# Substitutions in a minibinder against a DUF2383 domain-containing protein

The target is a DUF2383 domain-containing protein from Eubacteriales.

Target sequence: MEKITDRTPSEALNDNLKGLYMGMDIFKRYEKKCKSNDLKNLLNDVINLYSKEACELSSKISALGDSPALNVGILGKASEAIYNIKTVTADTDSEILEESIKAFKTGIIMFQKFLHEKEDQLDKESIDLVKNMIQENEELSKKLNEYSSPHQANFF

Starting binder: KESDAVKKLEEAIDKLFEVIYELPEDAKFGFLFFMIFFFGDDDDDDFDDLAEKFEKLIDSEDEDDDEEFEEFLKKFKEYLEKKLKKVAKKKKKK

All structures and binding effects here are computed and would need experimental confirmation.

## p.Ala12Gln and p.Ala27Leu

Together, p.Ala12Gln and p.Ala27Leu are predicted to improve binding. In binder helix 1, Gln12 keeps alanine's contact with target Ile85 and adds packing and a hydrogen bond to Asn84. In helix 2, Ala27 only grazes target Leu75, whereas Leu27 lies against Asp15 and Lys18. Both longer side chains reach new surface, so either could be responsible. This variant becomes the running best.

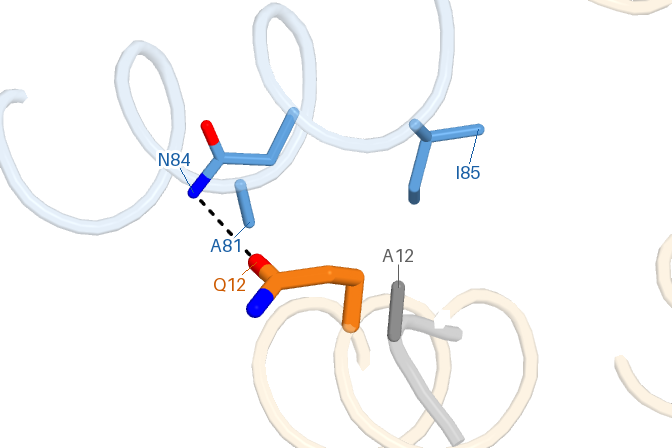
p.Ala12Gln beside target Ala81, Asn84 and Ile85, with the old side chain gray, the new one orange and target residues blue. Each close-up shows one of several predicted models, with close polar atoms joined by dashes; the text goes by what most predictions agree on, which may be fewer bonds.

## p.Glu22Pro

The binder bearing p.Glu22Pro is predicted to stick less well than the running best. Glu22, at the end of helix 1, touches target Ile74 and forms a salt bridge with Lys77. Proline does neither, and binder Leu27 and Phe38 also lose contacts, suggesting that its rigid ring disturbs the wider fit. Glutamate stays.

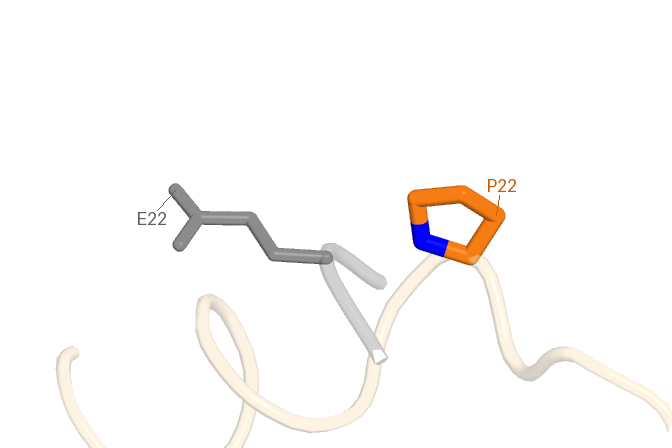
p.Glu22Pro, with the old binder overlaid on the new pose and no target residue near enough to draw.

## p.Gln12Glu

The modelled grip of the p.Gln12Glu variant neither tightens nor loosens. Glutamate has nearly glutamine's shape, and it preserves the hydrogen bond to target Asn84 and the packing on Asn84 and Ile85. The charge appears to be tolerated, but Gln12 is retained.

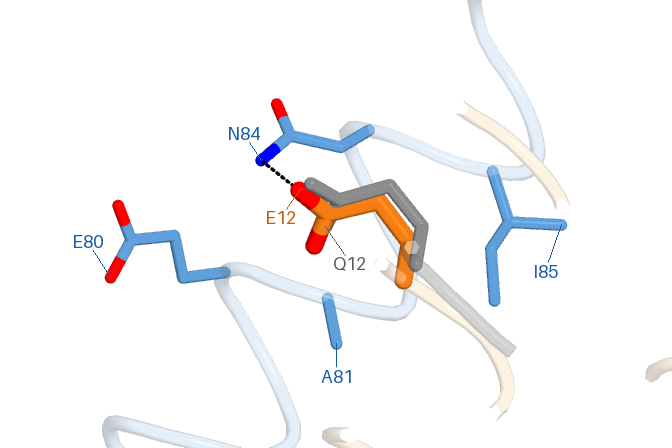
p.Gln12Glu beside target Glu80, Ala81, Asn84 and Ile85.

## p.Ile58Gln

If p.Ile58Gln is applied, binding is expected to stay flat. Ile58 in helix 3 has no lasting target contact, and glutamine merely brushes target Lys113 and Glu117. The position seems too peripheral to matter, and isoleucine remains.

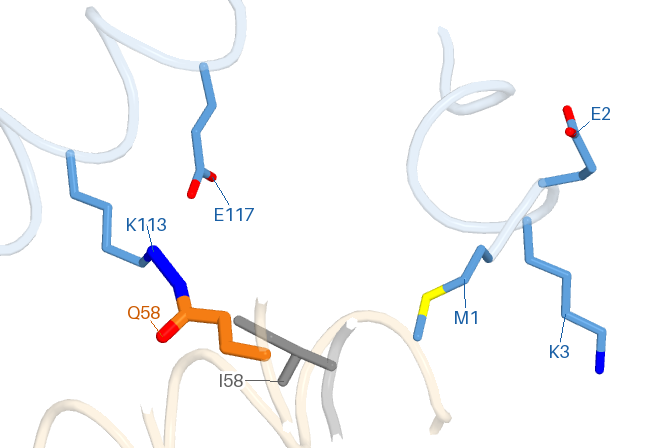
p.Ile58Gln with target Met1, Glu2, Lys3, Lys113 and Glu117.

## p.Ser60Asp and p.Ala88Ile

Combining p.Ser60Asp and p.Ala88Ile makes no difference to predicted binding. Loop residue 60 gives up a faint contact with target Lys3. In helix 4, isoleucine rests on target Val88, which alanine hardly reaches, but this added hydrophobic contact brings no evident net gain. Neither substitution is kept.

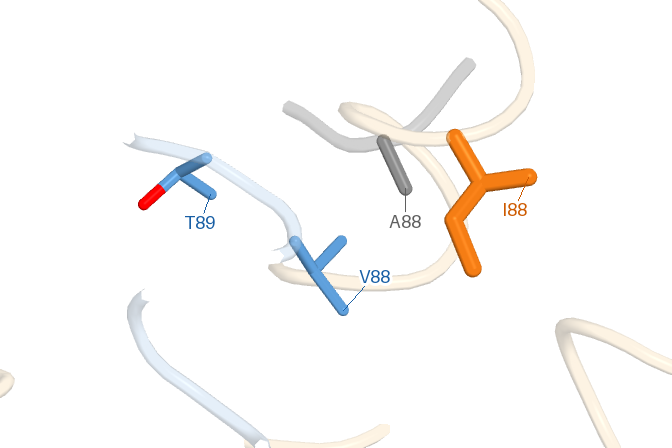
p.Ala88Ile beside target Val88 and Thr89.

## p.Gln12Met and p.Phe34Tyr

With p.Gln12Met and p.Phe34Tyr, the binder is predicted to stick less well than the running best. Met12 still covers target Asn84 and Ile85 but loses the hydrogen bond. In helix 2, Phe34 nestles among target Met22, Ile82 and Thr106, whereas Tyr34 contacts Gly19 and Met110 instead. Its hydroxyl may suit that largely nonpolar pocket poorly, although the two effects cannot be separated. Both substitutions are dropped.

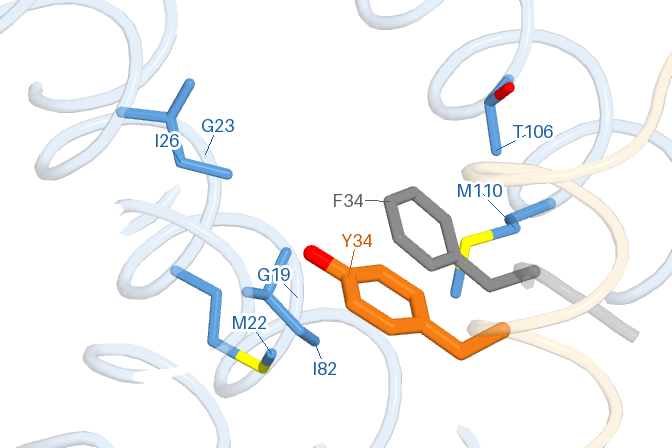
p.Phe34Tyr among target Gly19, Met22, Gly23, Ile26, Ile82, Thr106 and Met110.

## p.Glu61Ala

The computed grip of the p.Glu61Ala variant is about unchanged. Loop residue Glu61 leans on target Lys3, while alanine only skims Met1. The Lys3 contact appears dispensable, though the running best keeps glutamate.

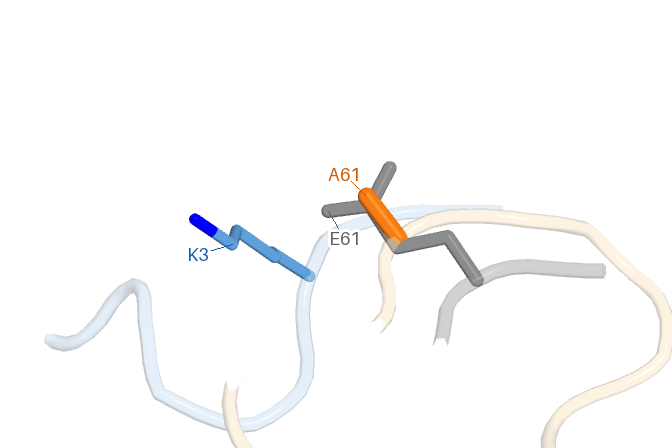
p.Glu61Ala near target Lys3.

## p.Glu61Asp

With p.Glu61Asp, predicted binding stays flat. Aspartate keeps the charge but is one carbon shorter, and it makes no persistent contact with target Lys3 or any other target residue. This again suggests that the loop position contributes little. The substitution is set aside.

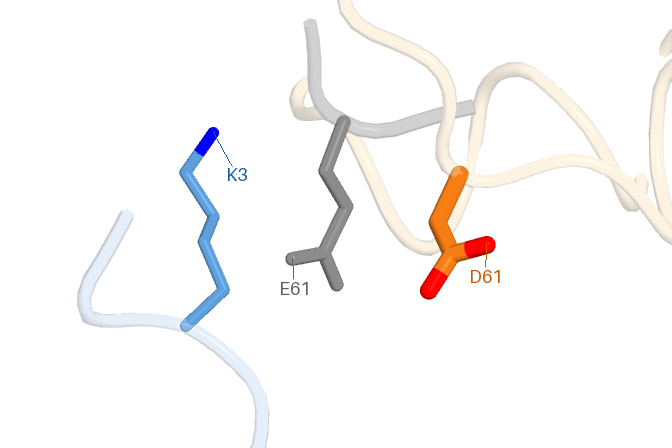
p.Glu61Asp near target Lys3.

## p.Gln12Phe and p.Glu61Lys

Pairing p.Gln12Phe with p.Glu61Lys is expected to impair binding. Phe12 extends its packing to target Val88 but cannot form glutamine's hydrogen bond to Asn84, and binder Leu16 loses touch with target Ala78 and Ile82. Lys61 loses the contact with target Lys3. Since that loss is tolerated in earlier variants, the bulky ring is the likelier cause, though the charge reversal may contribute. Neither is carried forward.

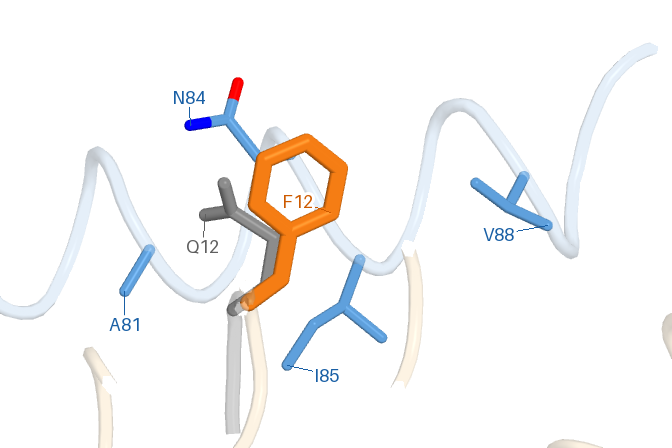
p.Gln12Phe beside target Ala81, Asn84, Ile85 and Val88.

## p.Leu23Ile and p.Ala88Val

The binder bearing p.Leu23Ile and p.Ala88Val is expected to stick about as well as the running best. Loop residue 23 meets target Leu75 as either isomer, although binder Phe31 loses its own contact there. Valine at binder position 88 reaches target Val88, as isoleucine does, again without a net benefit. The running best stands.

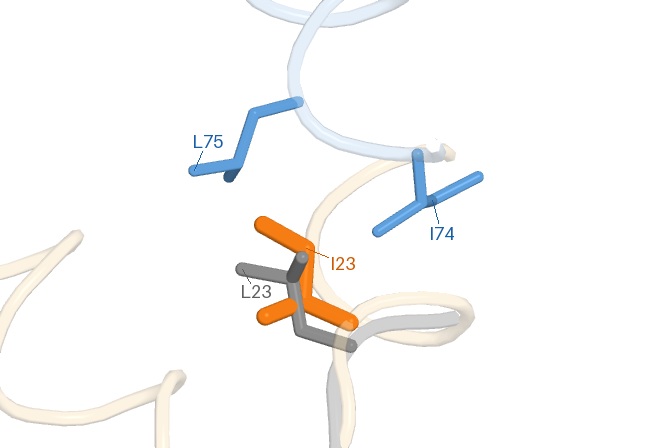
p.Leu23Ile beside target Ile74 and Leu75.

## p.Val87Lys

The modelled grip of the p.Val87Lys variant tightens. In helix 4, lysine preserves valine's contact with target Thr89 and adds a salt bridge to Glu99. A long, positive side chain plausibly suits this acidic area because it can pack with its stem and pair charges with its tip. This variant becomes the running best.

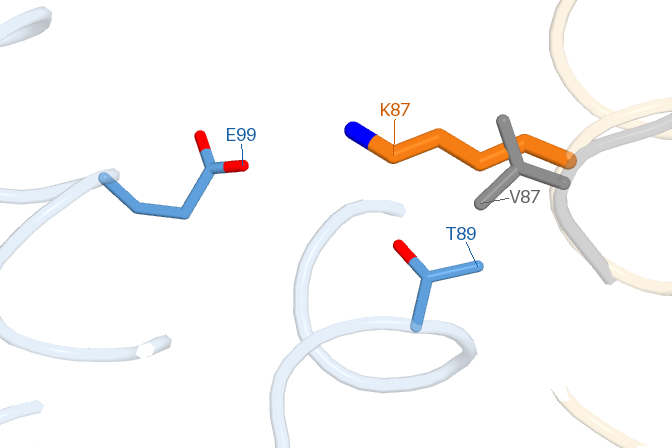
p.Val87Lys beside target Thr89 and Glu99.

## p.Phe38Tyr and p.Gly40Arg

If p.Phe38Tyr and p.Gly40Arg are applied, predicted binding goes up. Tyr38 in helix 2 keeps phenylalanine's packing on target Ile82, Lys86, Lys102 and Ala103, and adds hydrogen bonds to Tyr30 and the Glu99 backbone. Loop residue Arg40 makes the same backbone hydrogen bond to target Lys102 as glycine, while binder Lys87 loses its salt bridge. The new hydrogen bonds may help, but neither substitution is tested alone. Both enter the running best.

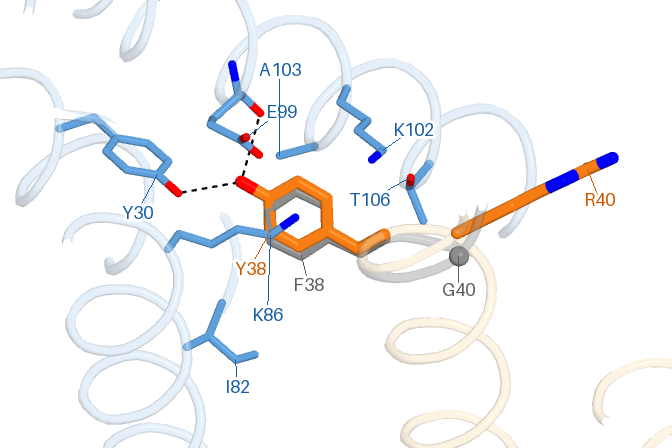
p.Phe38Tyr and p.Gly40Arg with target Tyr30, Ile82, Lys86, Glu99, Lys102, Ala103 and Thr106.

## p.Phe31Leu

The substitution p.Phe31Leu is predicted to improve binding. The smaller side chain in helix 2 still meets target Met22 and Ala78 but no longer reaches Ile82. Elsewhere, binder Lys8 gains contact with target Val88, and binder Glu22 loses its salt bridge. These contacts do not readily explain the gain. Leu31 joins the running best.

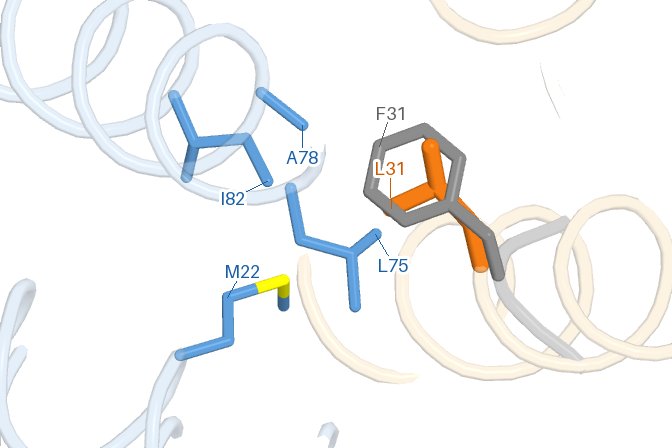
p.Phe31Leu among target Met22, Leu75, Ala78 and Ile82.

## p.Asp26Gly and p.Glu55Gln

Carrying p.Asp26Gly and p.Glu55Gln, the binder is predicted to stick about as well as the running best. Asp26 in helix 2 forms a salt bridge with target Arg7 but sits near the like-charged Asp15. Glycine removes both attraction and repulsion, which may cancel. In helix 3, Gln55 turns a glancing contact with target Lys113 into a hydrogen bond. Neither substitution is adopted.

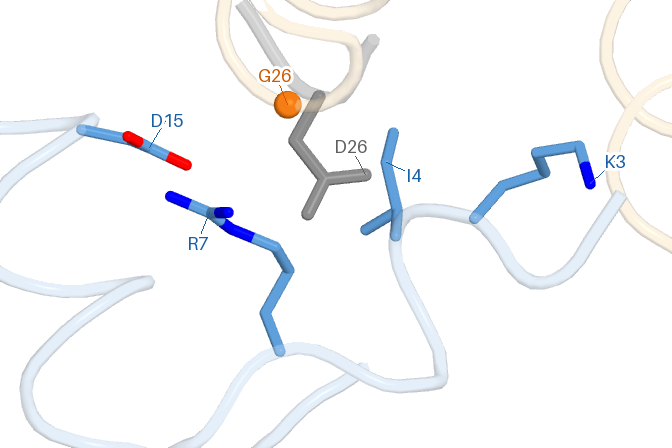
p.Asp26Gly with target Lys3, Ile4, Arg7 and Asp15.

## p.Glu55Gln

With p.Glu55Gln alone, the computed grip neither tightens nor loosens. The hydrogen bond to target Lys113 recurs, perhaps worth little because water competes for such surface groups. This implies that p.Asp26Gly is also roughly neutral. Glu55 stays.

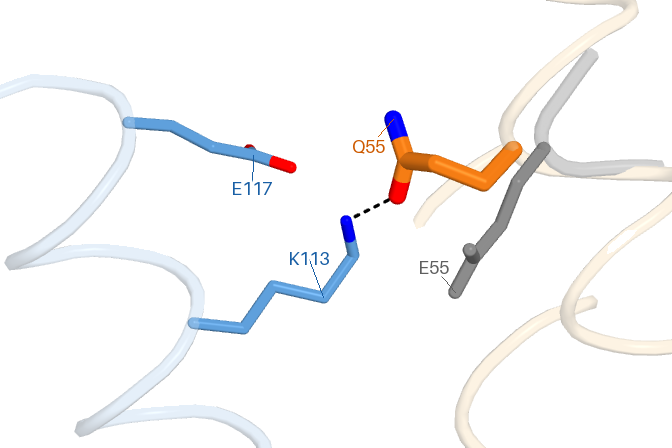
p.Glu55Gln near target Lys113 and Glu117.

## p.Gly30Trp

If p.Gly30Trp is introduced, binding is expected to stay flat. Gly30 in helix 2 scarcely reaches target Met110, whereas tryptophan spreads across Gly19, Met22 and Met110. The contacts leave unexplained why so much extra packing brings no gain. Glycine is retained.

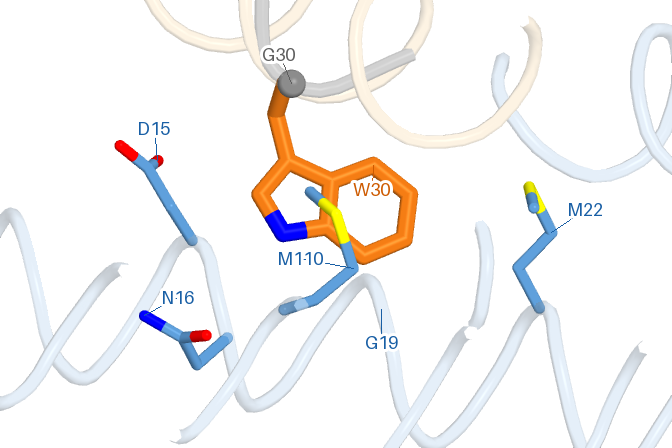
p.Gly30Trp among target Asp15, Asn16, Gly19, Met22 and Met110.

## p.Gln12Glu and p.Phe37Tyr

Together, p.Gln12Glu and p.Phe37Tyr are predicted to make no difference to binding. Glu12 again reproduces glutamine's contacts. In helix 2, Tyr37 keeps phenylalanine's contact with target Ile109 but loses Thr106. Because p.Gln12Glu is neutral earlier, position 37 seems to tolerate a hydroxyl. Neither is kept.

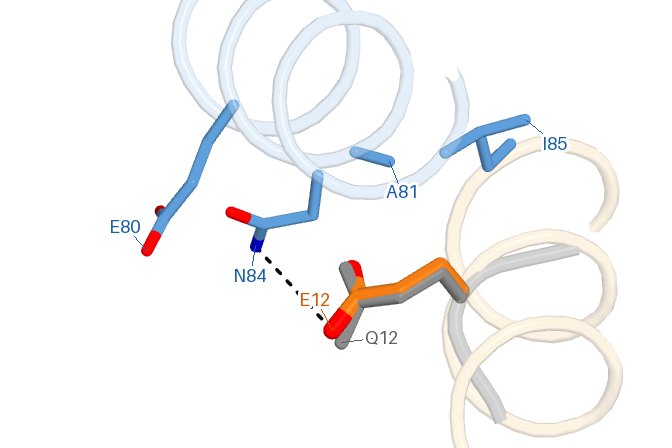
p.Gln12Glu next to target Glu80, Ala81, Asn84 and Ile85.

## p.Tyr38Leu

The binder bearing p.Tyr38Leu is predicted to stick about as well as the running best. Leucine gives up the hydrogen bonds to target Tyr30 and Glu99 and the contact with Thr106, but still packs against Ile82, Lys86, Lys102 and Ala103. Binder Glu22 also regains its salt bridge. Tyrosine's hydrogen bonds thus appear dispensable when the site stays filled. Tyr38 remains.

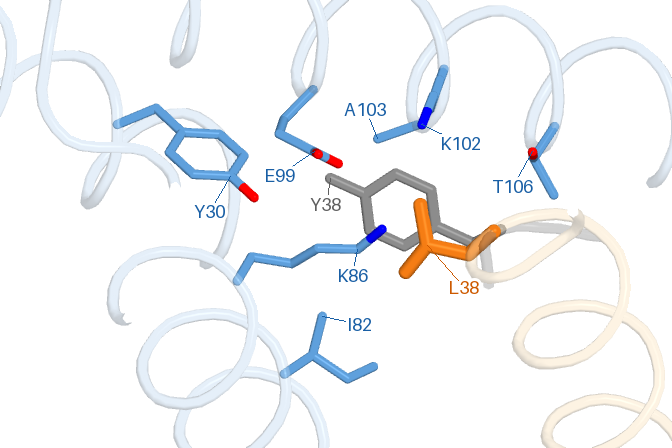
p.Tyr38Leu among target Tyr30, Ile82, Lys86, Glu99, Lys102, Ala103 and Thr106.

## The resulting design

The best design carries p.Ala12Gln, p.Ala27Leu, p.Phe31Leu, p.Phe38Tyr, p.Gly40Arg and p.Val87Lys. It is predicted to bind far better than the starting binder, and its interface is modelled with confidence.

Final binder: KESDAVKKLEEQIDKLFEVIYELPEDLKFGLLFFMIFYFRDDDDDDFDDLAEKFEKLIDSEDEDDDEEFEEFLKKFKEYLEKKLKKKAKKKKKK

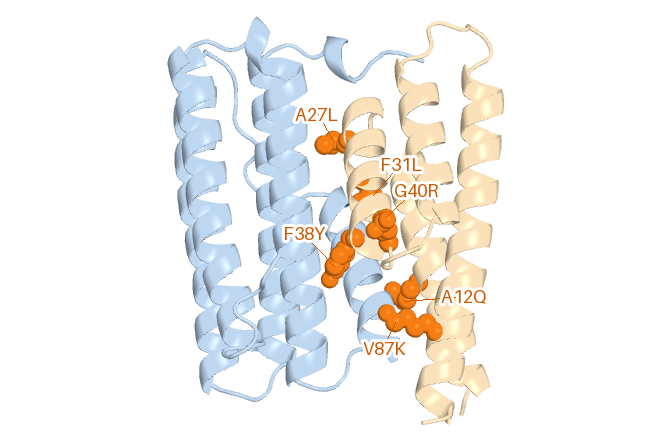
The final complex, with the target pale blue, the binder pale orange and the substituted side chains as orange spheres.

## What the predictions favor

The predictions favor a hydrophobic center. Binder Leu9, Ile13, Leu16, Val19 and Leu23 follow the target surface from Val88 to Leu75. Binder Leu31, Phe33, Phe34, Phe37, Tyr38 and Phe39 cover the area around target Met22, Ile82, Thr106 and Met110. Leucine is preferred to phenylalanine at binder position 31, while tyrosine or leucine serves at 38.

Around this center, they favor glutamine or glutamate at binder position 12 for target Asn84, and lysine at 87, although its salt bridge does not persist. Leu27 and Arg40 are supported only as members of pairs. Proline at 22 is best avoided, as are, less certainly, methionine or phenylalanine at 12 and tyrosine at 34. Extra contacts at binder positions 30, 55 and 88 bring no predicted advantage.